Reshaping a nanobody against the phage regulator AlpA

The nanobody covered a largely nonpolar surface of AlpA, a phage transcriptional regulator from Chlorobiaceae. This surface comprised a proline-containing loop, a helix bearing both aliphatic and acidic side chains, and a tryptophan-containing tail. All structures and binding effects described here came from computation, and none was measured.

Target, possibly a single domain of the protein: MMNVSRFYRLREIIGDRKQGIPGIVPISRAAWYAGIKEGRYPKPVKLSEKTSAWRASDIEMLVERLSKGLWNEQVEE

Starting nanobody: QVQLVESGGGVVQAGGSLRLSCAASGSIPRGSVMAWYRQAPGNVRRLVAAIILLGGRKNYEDSVRGRFTISRDNAENTVSLQMNSLKPEDTAIYYCNVKRLNLDGKGGENSWGQGTQVTVSS

Predicted structure:
Amino acid sequence: MMNVSRFYRLREIIGDRKQGIPGIVPISRAAWYAGIKEGRYPKPVKLSEKTSAWRASDIEMLVERLSKGLWNEQVEE
Amino acid sequence: QVQLVESGGGVVQAGGSLRLSCAASGSIPRGSVMAWYRQAPGNVRRLVAAIILLGGRKNYEDSVRGRFTISRDNAENTVSLQMNSLKPEDTAIYYCNVKRLNLDGKGGENSWGQGTQVTVSS
Repeated sequence: MMNVSRFYRLREIIGDRKQGIPGIVPISRAAWYAGIKEGRYPKPVKLSEKTSAWRASDIEMLVERLSKGLWNEQVEE
Repeated sequence: QVQLVESGGGVVQAGGSLRLSCAASGSIPRGSVMAWYRQAPGNVRRLVAAIILLGGRKNYEDSVRGRFTISRDNAENTVSLQMNSLKPEDTAIYYCNVKRLNLDGKGGENSWGQGTQVTVSS
């Protein structure tokens, strides 16, 4: 049985406040693509000539990497 | 910002169970981490359990692993903490937390609930 890959579209990743889509990691479109260019965020795959998307596994890895410090955080009060 | 309301706290005998719930108002980005912390008198507030909303990966403090289960209700922006085999040392104020990831790598923004008291009598 073939593995099934899931994909996220841009609005699912960065959100769309006007359409009520909160996103996964809300930032501007410009900041997202700048980060891709700088190698900080995963590159998209083309599903068709007009359709770019990101592998869910790549986005999940990004989120886990960004959250790594939070698992070890203590609230000092 | 997000407002958090905890419920489910109370007084219970050692060996008993409680289920805490945390309802979040407003939109939470799916890359956020929802967590339960607790604070006993005279101590710092410490992480008890956390769940990354995207993918559902969970983490627990060692003293509660196997006894506590964090879970989320996908439909309701609600995170729960099932607490089984409770011990007197679990007595604390339990706080719900939502942490939004900061893409510039400098921590995250926190939202905190007001806390709910859990008291485990021997």

Residues are numbered sequentially along each chain, not by an antibody scheme. Every edit was made in the nanobody, on the best design so far.

1. The first mutant changed Ile28 to Val and Pro29 to Gly in CDR1. Ile28 had grazed target Pro22, and Pro29 had rested on target Pro26. Predicted affinity was essentially unchanged. Neither new residue kept a steady contact, and binder Arg30 and Gly31 lost hydrogen bonds to the target, so these contacts seemed to contribute little at this stage.

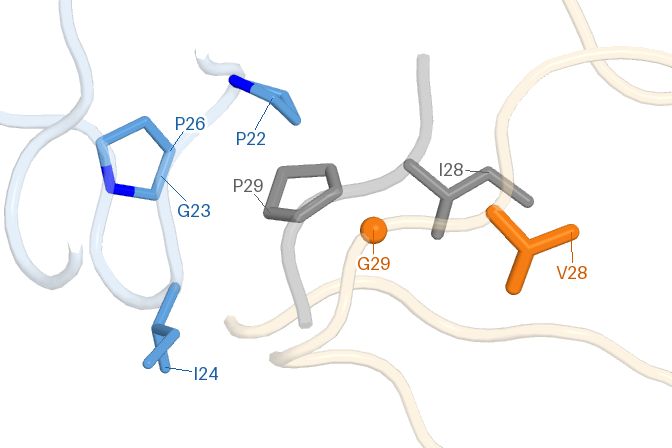
Ile28 to Val and Pro29 to Gly near target Pro22, Gly23, Ile24 and Pro26, with old side chains gray, new ones orange and target residues blue. In every panel, a dashed line is a polar contact in that particular model; a bond that most other predictions lack is treated as absent in the text.

2. Ile28 to Val was then tested alone, shortening the side chain that brushed target Pro22. The score did not separate this mutant from the start. Valine made no lasting contact, suggesting that position 28 was peripheral.

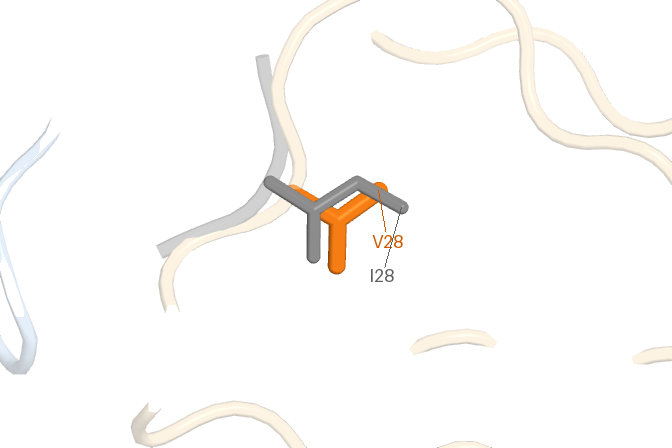
Ile28 to Val, with no target residue near enough to be drawn.

3. Leu54 to Ile in CDR2 was paired with Leu103 to Asn in CDR3. Leu54 had touched target Tyr8, Ile24, Ile59, Glu60 and Val63, while Leu103 had lain against target Val25, Ile27, Tyr41 and Leu66. Binding was predicted to stay about level. Ile54 kept all those partners except Ile59, but Asn103 only skimmed the target and the nanobody shifted. The contacts did not explain why losing this packing cost so little.

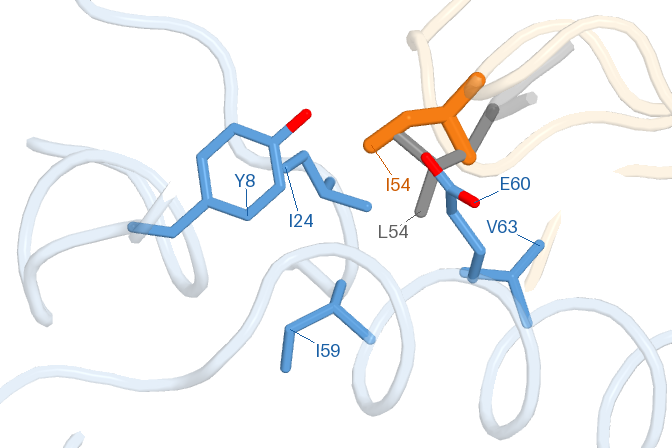
Leu54 to Ile among target Tyr8, Ile24, Ile59, Glu60 and Val63.

4. The next edits were Ile28 to Pro, beside target Pro22, and Ile52 to Val, at a CDR2 position resting on target Trp71. Predicted affinity held steady. Pro28 had no regular partner, and Val52 still reached Trp71, which probably made the shorter side chain sufficient.

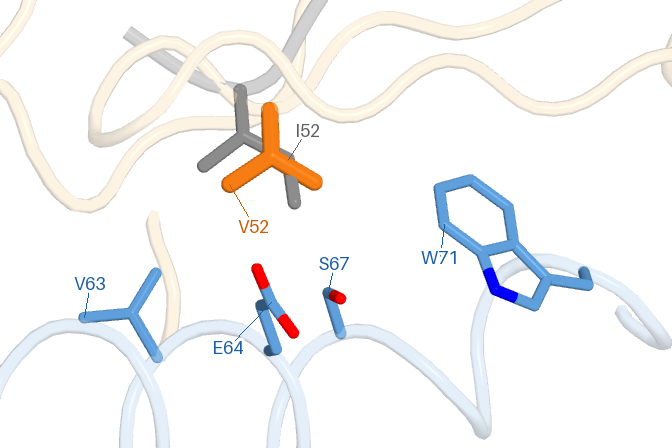
Ile52 to Val near target Val63, Glu64, Ser67 and Trp71.

5. Ile28 to Val, again by target Pro22, accompanied Ala50 to Thr, where the CDR2 alanine had met target Trp71. The mutant was predicted to bind about as well as the start. Val28 lost its light contact and Thr50 only grazed the tryptophan, so the added hydroxyl apparently offered nothing useful.

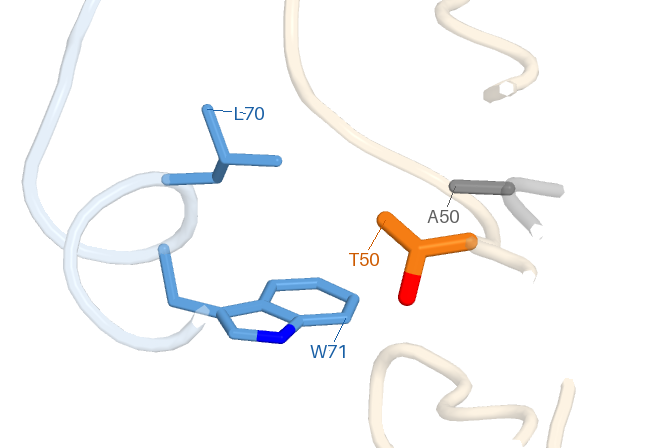
Ala50 to Thr beside target Leu70 and Trp71.

6. Pro29 to Gly removed the ring that lay on target Pro26, and Asn102 to Ile altered a CDR3 residue with no steady target contact. Neither a gain nor a loss was predicted. Gly29 brushed target Pro22 and Gly23, and Ile102 found no partner. The proline again appeared dispensable.

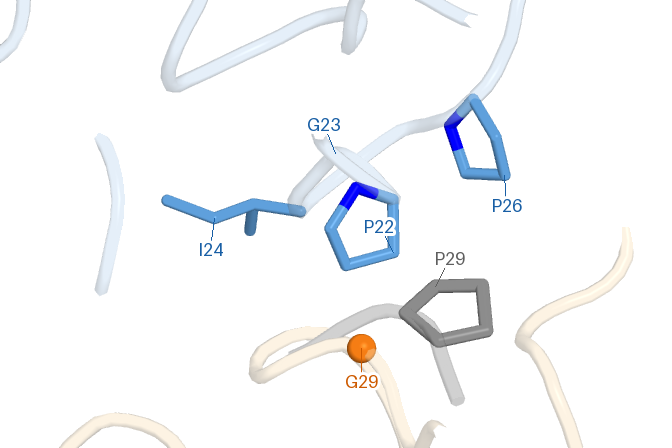
Pro29 to Gly near target Pro22, Gly23, Ile24 and Pro26.

7. Asn102 to Leu put a different nonpolar side chain at that same noncontacting position. Predicted binding hardly moved. Leucine also stayed clear of the target, and a hydrophobic group with nothing to bury against would not be expected to help.

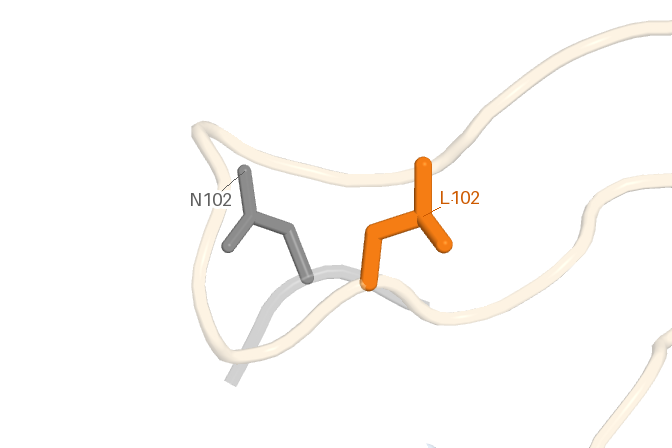
Asn102 to Leu, with no target residue within drawing range.

8. Ala50 to Val enlarged a side chain in contact with target Trp71. The mutant was equivalent to the start by the score. Valine touched the same tryptophan and nothing new, so its extra bulk seemed merely tolerated.

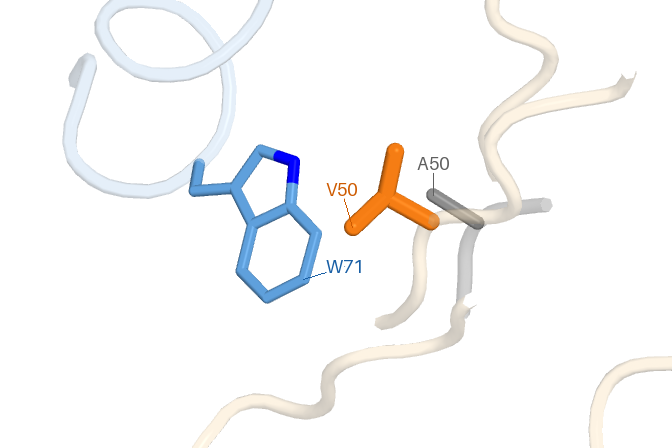
Ala50 to Val next to target Trp71.

9. Asn59 to Phe replaced another CDR2 neighbor of target Trp71. No real change in affinity was predicted. Phenylalanine lay against the tryptophan, and binder Val33 now reached it too, but bringing two aromatic rings together gave no evident benefit.

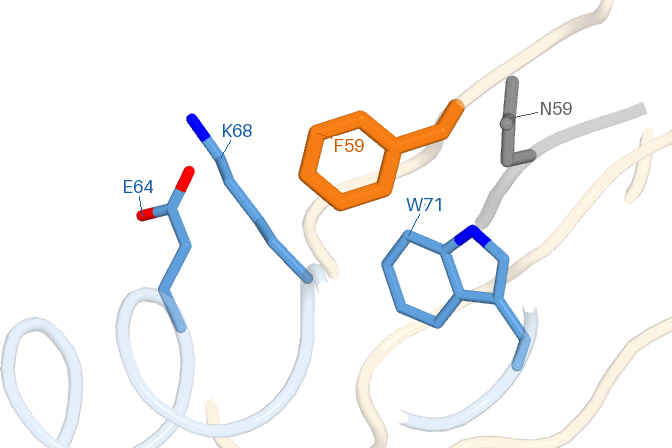
Asn59 to Phe near target Glu64, Lys68 and Trp71.

10. Gly55 to Asn added a side chain where CDR2 had only skimmed target Glu60. Predicted affinity rose sharply, and this mutant became the best design so far. Asn55 formed a hydrogen bond to target Glu64. An amide can donate to a carboxylate, and this new polar link was the likeliest cause, although binder Leu103 also gained contact with target Trp32.

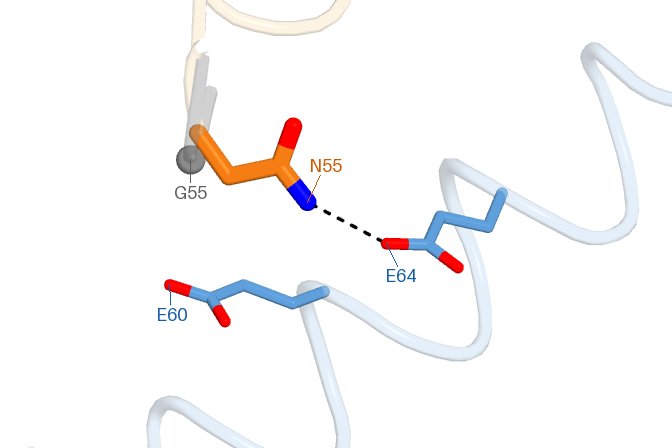
Gly55 to Asn beside target Glu60 and Glu64.

11. With Asn55 in place, Pro29 to Ile was combined with Leu101 to Ile. Pro29 had touched target Pro26, and Leu101 in CDR3 had touched target Val63, Leu66 and Ser67. The pair was predicted to improve binding, and both edits were kept. Ile29 spread across target Gly23, Ile24, Val25 and Pro26, while Ile101 traded Ser67 for Pro26. Fuller nonpolar coverage of the loop plausibly helped, but neither edit could be credited alone.

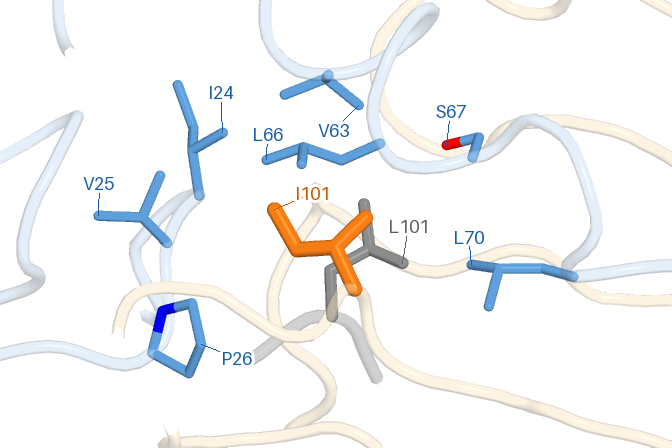
Leu101 to Ile among target Ile24, Val25, Pro26, Val63, Leu66, Ser67 and Leu70.

12. Ile29 to Asp and Leu103 to Trp came next. Ile29 had covered target Gly23 through Pro26, and Leu103 had met target Val25, Pro26, Ile27, Tyr41 and Leu66. The mutant was predicted to bind far more weakly and was discarded. Asp29 retained only Pro26, and Trp103 lost Pro26 and Tyr41. A charge against the nonpolar loop, an oversized ring, or both could have been responsible.

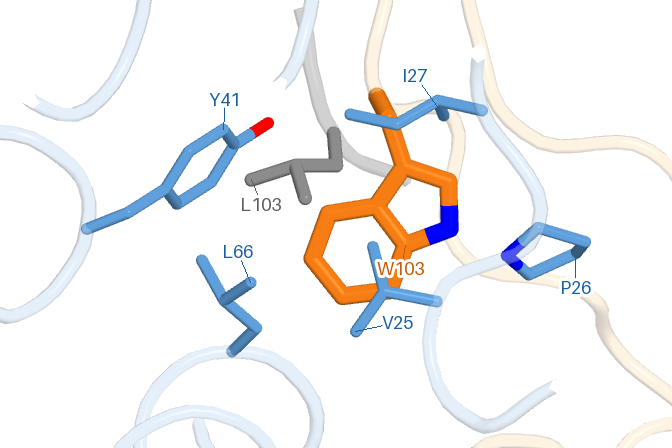
Leu103 to Trp near target Val25, Pro26, Ile27, Tyr41 and Leu66.

13. Asn59 to Leu revisited a residue lying on target Trp71. Predicted affinity fell steeply, so asparagine stayed. Leucine still touched Trp71, but in CDR1, Ile29 lost target Gly23, Ile24 and Val25. Phenylalanine had been tolerated here in the starting design, so simple dislike of nonpolar groups was unlikely. The local contacts left the drop unexplained.

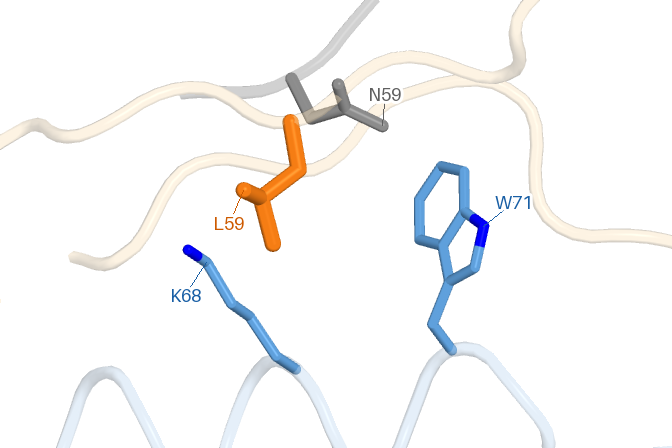
Asn59 to Leu beside target Lys68 and Trp71.

14. Two adjacent edits were made together, Leu54 to Tyr and Asn55 to Arg. Leu54 had contacted target Ile24, Ile59, Glu60 and Val63, while Asn55 had touched Glu60 and hydrogen-bonded to Glu64. The result was markedly inferior by the score and was set aside. Tyr54 gained a hydrogen bond to target Tyr8 and Arg55 a salt bridge to Glu60, but the bond from position 55 to Glu64 vanished. That loss, or the bulk of the new residues, may have outweighed the added polar contacts.

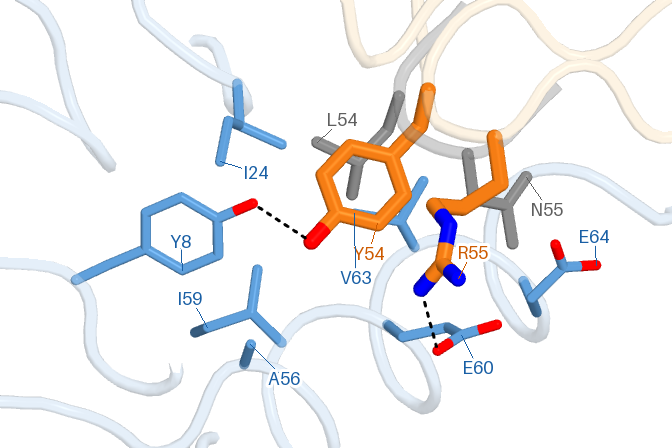
Leu54 to Tyr and Asn55 to Arg near target Tyr8, Ile24, Ile59, Glu60, Val63 and Glu64.

15. Ile52 to Leu was joined by Arg100 to Thr in CDR3. Ile52 had by now been resting on target Glu64, Ser67 and Trp71, whereas Arg100 had only grazed target Pro26 and Leu70. This mutant was predicted to bind more tightly and became the best design so far. Leu52 contacted Val63 and Trp71, Thr100 brushed Leu70, and binder Lys106 reached Pro26. Leucine's more nonpolar set of partners may have helped, as might removing a little-used arginine, but the two effects were not separated.

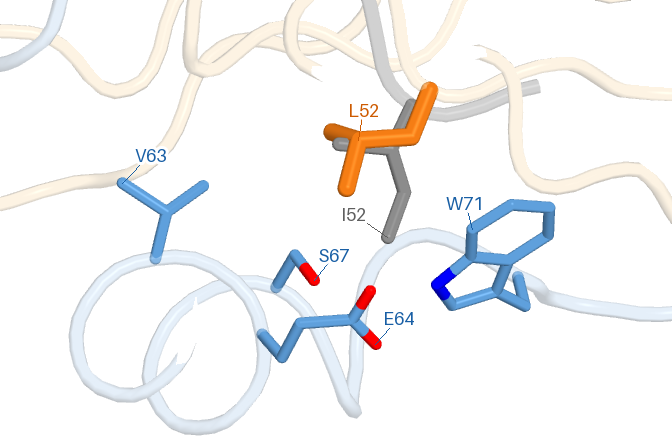
Ile52 to Leu among target Val63, Glu64, Ser67 and Trp71.

16. Gly31 to Leu in CDR1 was tested with Ala50 to Ile. Gly31 had shared a backbone hydrogen bond with target Ile24, and Ala50 had touched target Trp71. These edits were predicted to impair binding severely and were not retained. Ile50 still met Trp71, but the nanobody shifted, the backbone bond disappeared and Leu31 only skimmed target Pro22 and Gly23. Ile29 also lost most of its loop contacts. Glycine may have been needed for a close approach, though crowding at position 50 could not be excluded.

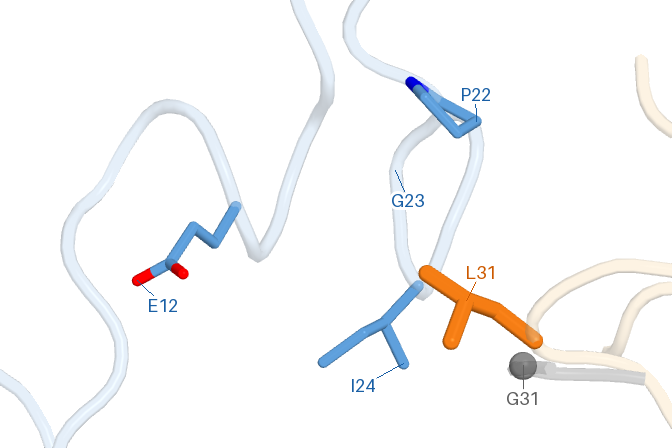
Gly31 to Leu near target Glu12, Pro22, Gly23 and Ile24, with the old binder laid onto the new pose.

17. Ile28 to Leu, at the light contact with target Pro22, was combined with Leu52 to Trp, where leucine had touched target Val63 and Trp71. Much weaker binding was predicted, and neither edit was kept. Leu28 still grazed Pro22. Trp52 contacted target Glu64, Ser67 and Trp71, while binder Asn55 lost its hydrogen bond to Glu64. As other changes at position 28 had seemed harmless, the large indole was the likelier culprit.

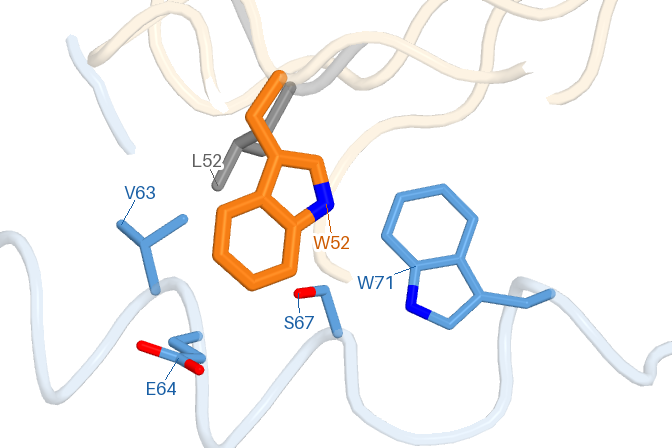
Leu52 to Trp near target Val63, Glu64, Ser67 and Trp71.

The best design overall was mutant 15, which carried Pro29 to Ile, Ile52 to Leu, Gly55 to Asn, Arg100 to Thr and Leu101 to Ile. It was predicted to bind far more tightly than the start, with a confidently modelled interface.

Final nanobody: QVQLVESGGGVVQAGGSLRLSCAASGSIIRGSVMAWYRQAPGNVRRLVAAILLLNGRKNYEDSVRGRFTISRDNAENTVSLQMNSLKPEDTAIYYCNVKTINLDGKGGENSWGQGTQVTVSS

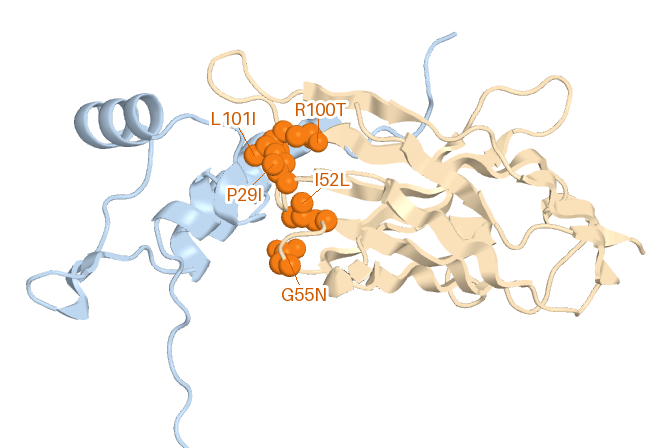
The final complex, with the target pale blue, the nanobody pale orange and side chains differing from the start shown as orange spheres.

Against this target, the predictions favored medium-sized aliphatic side chains on the nonpolar surface and a well-placed polar group at its acidic edge. Binder Ile29, Ile101 and Leu103 covered the target loop from Gly23 to Ile27 and the neighboring Leu66, while Arg30 and Gly31 bonded to the loop's backbone. Binder Leu52 and Leu54 lay on target Val63, and Ala50, Leu52 and Asn59 surrounded target Trp71, with framework residues contacting the tail beyond it. The clearest single predicted gain came from a short hydrogen-bond donor, Asn55, facing target Glu64, which also formed a salt bridge with binder Arg57.

Positions 28 and 102 offered little. The predictions argued against leucine at 59 and, with less certainty because the edits came in pairs, against aspartate at 29, a bulky residue at 31, isoleucine at 50, arginine at 55 and large aromatics at 52, 54 or 103. Every steep predicted loss came with reduced loop coverage by position 29, and some also broke the bond between position 55 and target Glu64, making these the contacts most worth preserving.